The target was a BlaI/MecI/CopY family transcriptional regulator from Mycobacteriales.

Target sequence: MPKRETTPITVLGGAKRRPERRFTRKKQLGDLEKLVMDYLWSVNTPTTVRQVHEAISLHRSLAYTTVMTVMNRLARKDLLTQHRDSRAHRFSPTQAQSELVANMMVDALHEAPEPNGRSTALMRFVGKVGVDELATLRRTLAELDDATLRGRSA

Starting nanobody (VHH), numbered sequentially along the chain: QVQLVESGGGSVQPGESLRLSCQASGRYFTILVMAWYRQAPGKQRELVARITDGGTATYGDSAWGRFTISRDNTRNTVYLQMTSLNVEDTAVYYCNGRRIIWRGAVEVYDYWGRGTQVTVSS

Computed backbone of the complex, before any changes:
């Protein structure tokens, strides 16, 4: 049975309800998640909550418990791996940043409408990439075709 | 949208091996974090093994050293190879797929199979 997480929706009953606070809190949470992940992707070692807190708080006041809560949430969501064989509670990204970006691109492609929406979206994506990205795509596809042919010929 | 069907369960004796399979249908398999969970009678569901879309595996304490998770993205299938089974491994084993969406904050969707029974008894 699949589970879904949904963004809370606040219905305005009067002018002073807090829909902007809900959006601001979600945006602030997302901004903090990105800050944590960007830092952890930039270091190449499992890292404690204290180390992350010290690094991302250089220019602004963030509570230690806020950073701890975000990192534990990211681990429960499988964006971070918690290393239980470490002396301290250390975390590292579960996936490289490039892998997560690729997964987000595939996920967006699956939102394409039926039928043939994915093929159409891919065609339009190719038309929107720059010359350098297009050259990279050509080389990558050629390398994949070569690897497939070598595997089958063996 | 994603349907997960487990197979390969059954009755075995202590010390024997089983291989569980989970076939995914629908979209998203190649971007899902896949996992096996189990639930013994009277106990809470526990993680057995997890494997990312890129193939990185992690294991729960009960599975360490005895079980191996793997996936085949071309067949939309995830496997759990279980060796050295003992009576404490008796449980319903569930396949899980987790879709991770990062639009602003991180959101997750979980998909669950119906489970397959594994029974280890003399």
């Amino acid at each position: 049975m699949p589970k879904r997480e949904t963004t809370p929706i606040t219905v305005l009953g009067g002018a002073k309800r807090r829909p902007e606070r809900r959006f601001t809190r979600k945006k602030q949470l997302g901004d903090l998640e990105k800050l944590v992940m960007d830092y952890l992707w930039s270091v190449n070692t499992p890292t404690t909550v204290r180390q992350v807190h010290e690094a991302i708080s250089l220019h602004r006041s963030l509570a230690y418990t806020t950073v701890m809560t975000v990192m534990n949430r990211l681990a429960r969501k499988d964006l971070l791996t918690q290393h239980r064989d470490s002396r301290a509670h250390r975390f590292s990204p579960t996936q490289a940043q490039s892998e997560l970006v690729a997964n987000m691109m595939v996920d967006a492609l699956h939102e394409a409408p039926e039928p043939n929406g994915r093929s159409t979206a891919l065609m339009r994506f190719v038309g929107k990439v720059g010359v350098d990205e297009l050259a990279t795509l050509r080389r990558t596809l050629a390398e994949l075709d070569d690897a497939t042919l070598r595997g089958r010929s063996a | 949208q994603v349907q997960l069907v487990e197979s390969g369960g059954g009755s075995v004796q202590p010390g024997e091996s089983l291989r569980l399979s989970c076939q995914a249908s629908g979209r998203y398999f190649t971007i899902l974090v896949m996992a096996w969970y189990r639930q013994a009678p009277g106990k809470q569901r526990e993680l057995v093994a997890r494997i990312t879309d890129g193939g990185t595996a992690t294991y729960g304490d009960s599975a360490w050293g005895r079980f191996t998770i793997s996936r085949d993205n071309t067949r939309n299938t995830v496997y759990l190879q279980m060796t050295s089974l003992n009576v404490e491994d008796t449980a319903v084993y569930y396949c899980n797929g987790r879709r991770i969406i990062w639009r602003g904050a991180v959101e997750v969707y979980d998909y669950w199979g119906r489970g397959t029974q594994v029974t280890v008894s003399s």

All structures and effects on binding described here were computed, and none was measured experimentally.

## Variant 1: V33I

The CDR1 edit V33I was predicted to be highly beneficial and gave a new baseline. Binder Val33 had only grazed target Asp78, whereas isoleucine also came within reach of target Thr94 and Gln95. The extra carbon may have filled a gap, although such light contacts did not fully explain so large a gain.

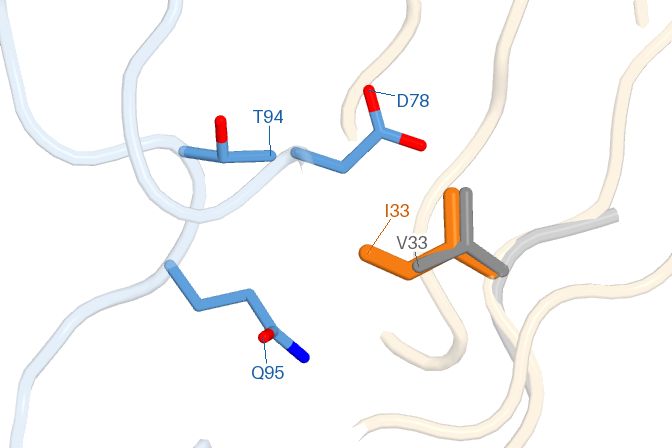
V33I beside target Asp78, Thr94 and Gln95, with the old side chain in gray, the new one in orange and target residues in blue. Dashes in these pictures mark polar contacts in a single prediction; the description keeps to bonds found in a majority of the models.

## Variant 2: W102Y

Predicted binding was weaker with W102Y in CDR3, so tryptophan stayed. Binder Trp102 lay against target Glu33, Lys34, Met37, Trp41, Leu79 and Leu100. Tyrosine kept the hydrophobic partners and added target Met104, but lost Glu33 and Lys34, while binder Ala105 lost contact with target Leu29. The smaller ring probably covered this broad, largely nonpolar patch less well.

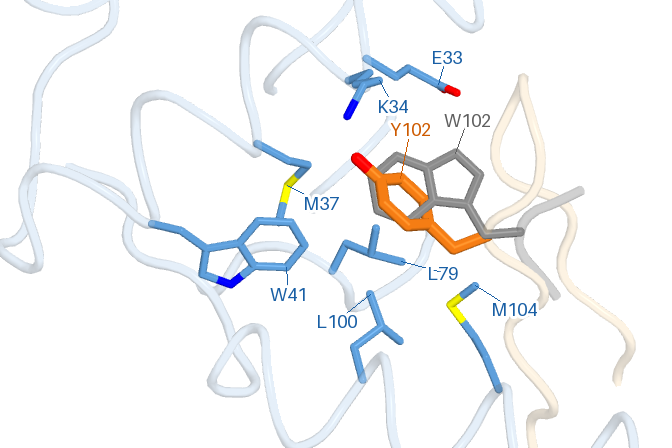
W102Y with target Glu33, Lys34, Met37, Trp41, Leu79, Leu100 and Met104.

## Variant 3: R98Y

R98Y, also in CDR3, was expected to reduce affinity sharply and was discarded. Binder Arg98 had formed a hydrogen bond to the backbone of target Arg76, rested against Lys77 and Asp78, and made a salt bridge with Asp78. The variant could not be placed reliably, leaving its contacts unknown. Tyrosine lacks the positive charge to pair with that aspartate, a plausible cause of the drop.

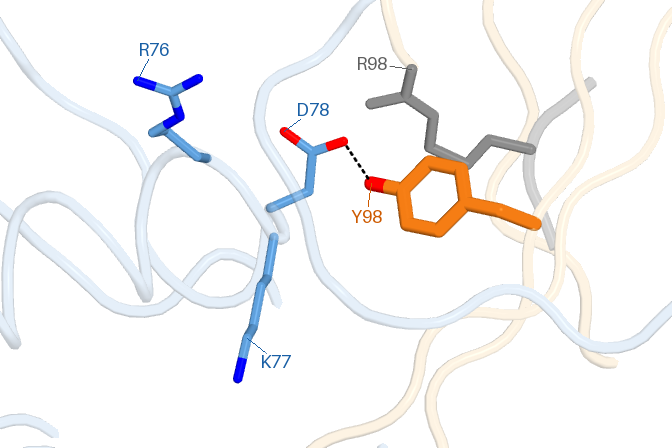
R98Y with target Arg76, Lys77 and Asp78.

## Variant 4: T52H

In CDR2, T52H was predicted to be harmful, and the baseline stood. Binder Thr52 sat against target Gln95, while histidine met Thr94 instead. Elsewhere, binder Tyr28 gained contact with target Asp107, and binder Arg27 lost a backbone hydrogen bond to target His110. These changes in another loop suggested that the bulkier ring shifted how the nanobody sat.

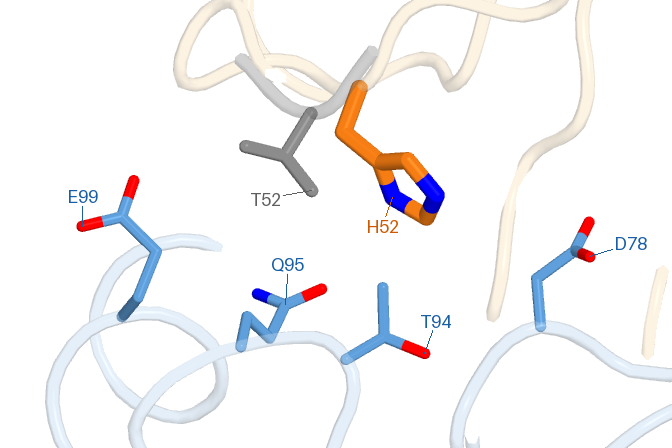
T52H near target Asp78, Thr94, Gln95 and Glu99.

## Variant 5: I31N

The CDR1 edit I31N weakened predicted binding and was not kept. Binder Ile31 lay along a target helix at Asn103, Val106 and Asp107. Asparagine still touched Asn103 and Val106, and formed hydrogen bonds to Asp107 and the Asn103 backbone. Binder Arg103 gained a salt bridge to target Glu111, but binder Arg27 lost its salt bridge to target Glu114 and its backbone hydrogen bond to His110. The new polar contacts apparently did not repay these losses and the cost of stripping water from an amide.

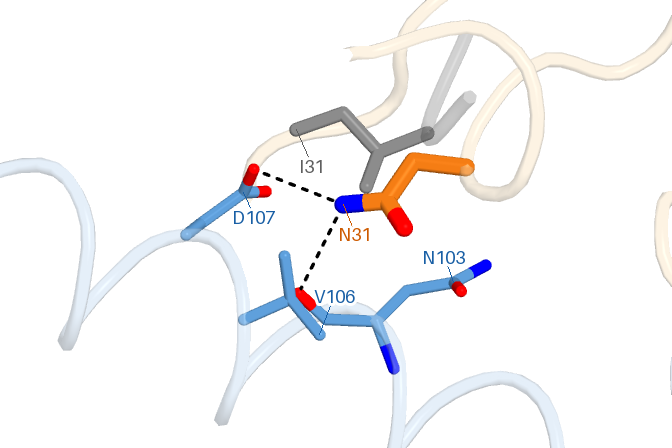
I31N beside target Asn103, Val106 and Asp107.

## Variant 6: A105F

A105F in CDR3 was predicted to be neutral, so alanine remained. Binder Ala105 touched target Lys26 and Leu29, whereas phenylalanine touched only Lys26. A salt bridge formed between binder Arg103 and target Glu111, and the one between binder Glu107 and target Lys26 disappeared. The gains and losses may have roughly cancelled.

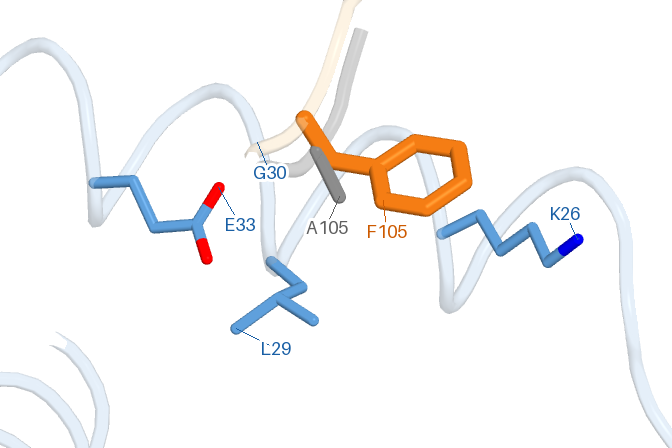
A105F with target Lys26, Leu29, Gly30 and Glu33.

## Variant 7: Y28R

Y28R in CDR1 was expected to enhance affinity, and it joined V33I in the baseline. Binder Tyr28 had leaned on target His110. Arginine preserved that contact and added salt bridges to target Asp107 and Glu111, while binder Arg99 settled against Asp107. A long, positive side chain seemed well matched to this acidic helix face, though the contacts alone did not establish charge as the cause of the gain.

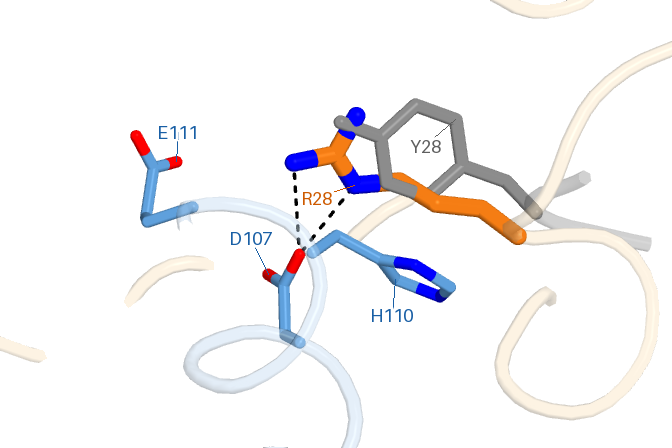
Y28R beside target Asp107, His110 and Glu111.

## Variant 8: D53S

With D53S in CDR2, predicted binding was stronger, and the edit was carried forward. Binder Asp53 had formed hydrogen bonds to target Gln95 and Asn103, but sat close to the similarly charged Glu99. Serine kept those bonds and added one to Glu99. The backbone of binder Gly54 also bonded to target Glu99, and binder Ile33 came to rest against target Gln95. Removing the repulsion probably let the loop sit closer.

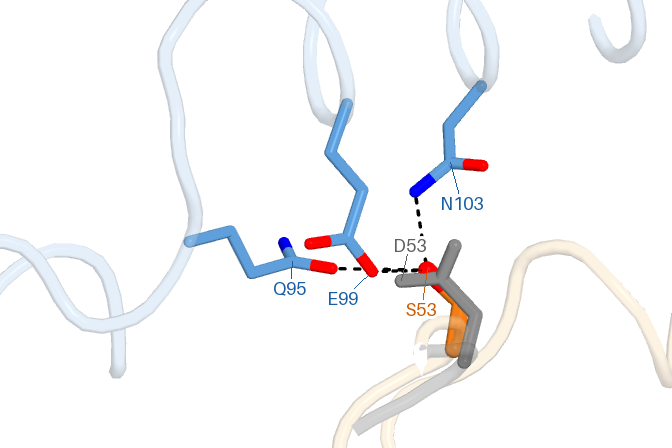
D53S with target Gln95, Glu99 and Asn103.

## Variant 9: S53H

At the same position, S53H was predicted to be deleterious, so serine was retained. Histidine kept the hydrogen bond to target Glu99 but lost those to Gln95 and Asn103. Binder Gly54 also lost its backbone bond to target Glu99, and binder Trp102 no longer reached target Met104. Avoiding a negative charge was apparently not enough, as the site also seemed to need a small side chain.

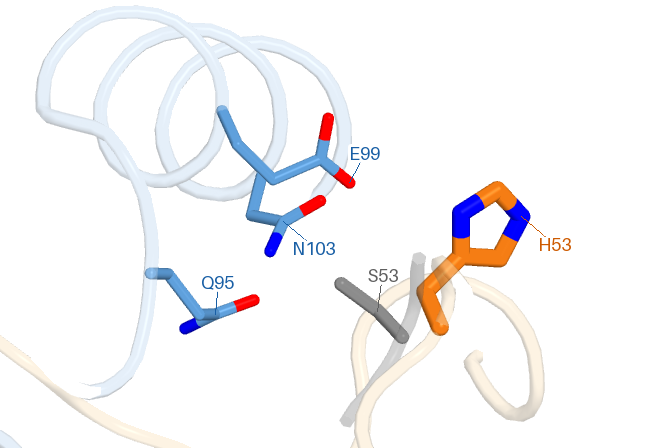
S53H with target Gln95, Glu99 and Asn103.

## Variant 10: I100V

The CDR3 edit I100V was expected to reduce affinity and was dropped. Both side chains contacted target Leu79, and the only contact lost was the close fit of binder Arg99 against target Asp107. Valine, shorter by a carbon, may have filled the space beside the leucine less completely.

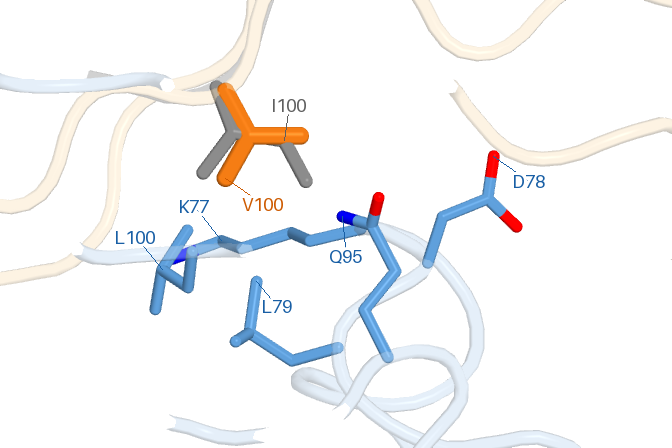
I100V among target Lys77, Asp78, Leu79, Gln95 and Leu100.

## Variant 11: V108L

V108L, further along CDR3, was predicted to be harmful and left the baseline unchanged. Valine and leucine both rested against target Lys77, and nothing changed elsewhere, so the contacts did not explain the result.

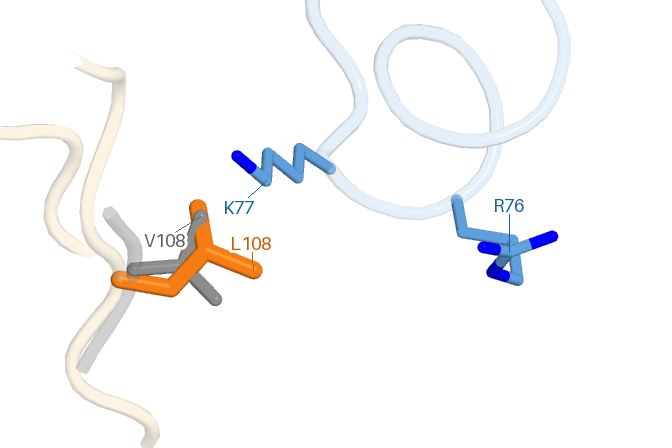
V108L beside target Arg76 and Lys77.

## Variant 12: R28F

R28F in CDR1 left predicted binding about the same, and arginine stayed. Phenylalanine kept the contact with target His110 but gave up the salt bridges to Asp107 and Glu111, and binder Arg99 lost its close fit against target Asp107. Those salt bridges therefore appeared dispensable, which argued against charge alone accounting for Y28R. The contacts did not show why phenylalanine matched arginine when tyrosine had not.

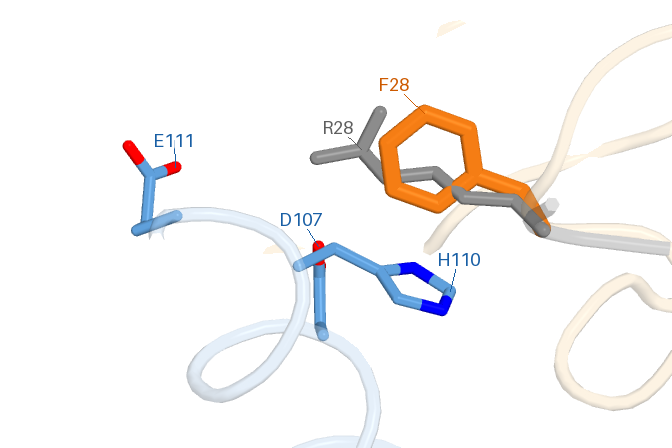
R28F beside target Asp107, His110 and Glu111.

## Variant 13: A105S

The CDR3 edit A105S was predicted to be harmless but offered no gain and was not adopted. Binder Ala105 contacted target Leu29, while serine only brushed Lys26, Gly30 and Glu33. Together with A105F, this suggested that the position was fairly indifferent to size and polarity.

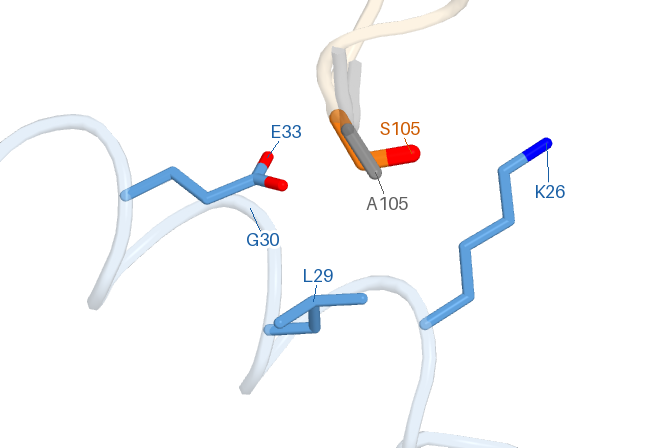
A105S with target Lys26, Leu29, Gly30 and Glu33.

## Variant 14: R27W

R27W in CDR1 was predicted to be neutral, and the baseline held. Binder Arg27 touched target His110 and formed a salt bridge with Glu114, but lay near the positive Arg118. Tryptophan instead lay against target Val106, Asp107 and His110, and binder Arg103 gained a salt bridge to target Glu111. Meanwhile, binder Arg28 lost its contacts with target His110 and Glu111, and binder Arg99 its close fit against target Asp107. The large ring seemed to gain contact at its neighbours' expense.

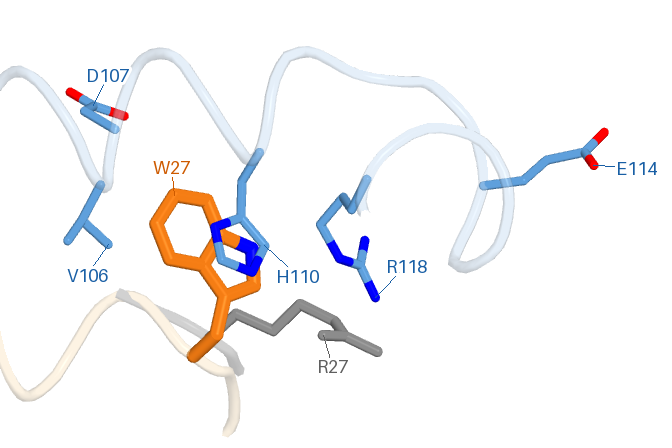
R27W with target Val106, Asp107, His110, Glu114 and Arg118.

## Variant 15: R27S

Expected affinity was essentially unchanged by R27S, which was not carried forward. Serine made only a backbone hydrogen bond to target His110, and binder Trp102 lost contact with target Met104. Removing arginine ended both the attraction to target Glu114 and the repulsion from Arg118, effects that may have offset each other.

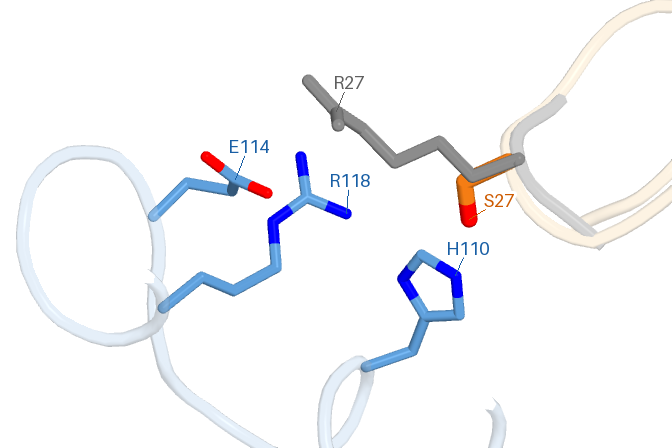
R27S near target His110, Glu114 and Arg118.

## Final design

The best design combined V33I, Y28R and D53S. Its predicted binding was far stronger than that of the starting nanobody, and its interface was modelled with confidence.

Final sequence: QVQLVESGGGSVQPGESLRLSCQASGRRFTILIMAWYRQAPGKQRELVARITSGGTATYGDSAWGRFTISRDNTRNTVYLQMTSLNVEDTAVYYCNGRRIIWRGAVEVYDYWGRGTQVTVSS

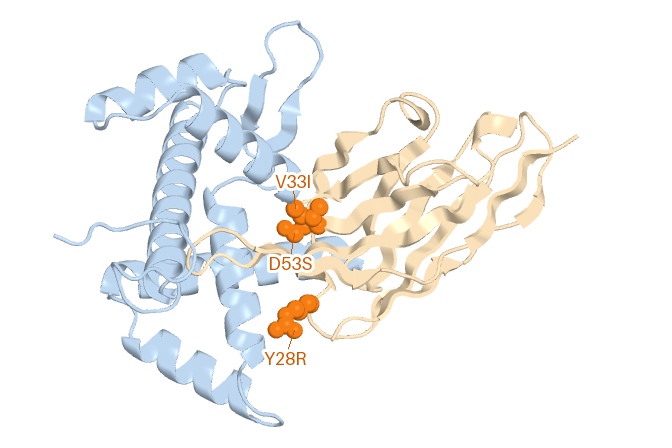
The whole final complex, with the target in pale blue, the binder in pale orange and the side chains changed by V33I, Y28R and D53S as orange spheres.

## What the target wants from a binder

In CDR3, the predictions favored a large aromatic, binder Trp102, on the target patch around Met37, Trp41, Leu79 and Leu100, and a positive Arg98 to pair with target Asp78. Aliphatic fit also appeared to matter, with binder Ile100 preferred to valine against target Leu79, and binder Val108 preferred to leucine against target Lys77. Binder Arg50, Arg99, Val106 and Glu107 made further contacts, but their importance was not tested.

In CDR1 and CDR2, the predictions favored isoleucine at binder position 33, the largest single gain, and a compact Thr52, both beside target Gln95. They also favored a nonpolar Ile31 against target Val106 and a small, uncharged hydrogen bond donor, Ser53, among target Gln95, Glu99 and Asn103. At binder position 28, arginine did better than tyrosine and phenylalanine did about as well as arginine, while positions 27 and 105 tolerated both large and small side chains.

The binder changes to avoid, according to these predictions, were tyrosine in place of Arg98 above all, smaller side chains at 100 or 102, added bulk at 52, 53 or 108, a polar amide at 31, and a negative charge facing target Glu99.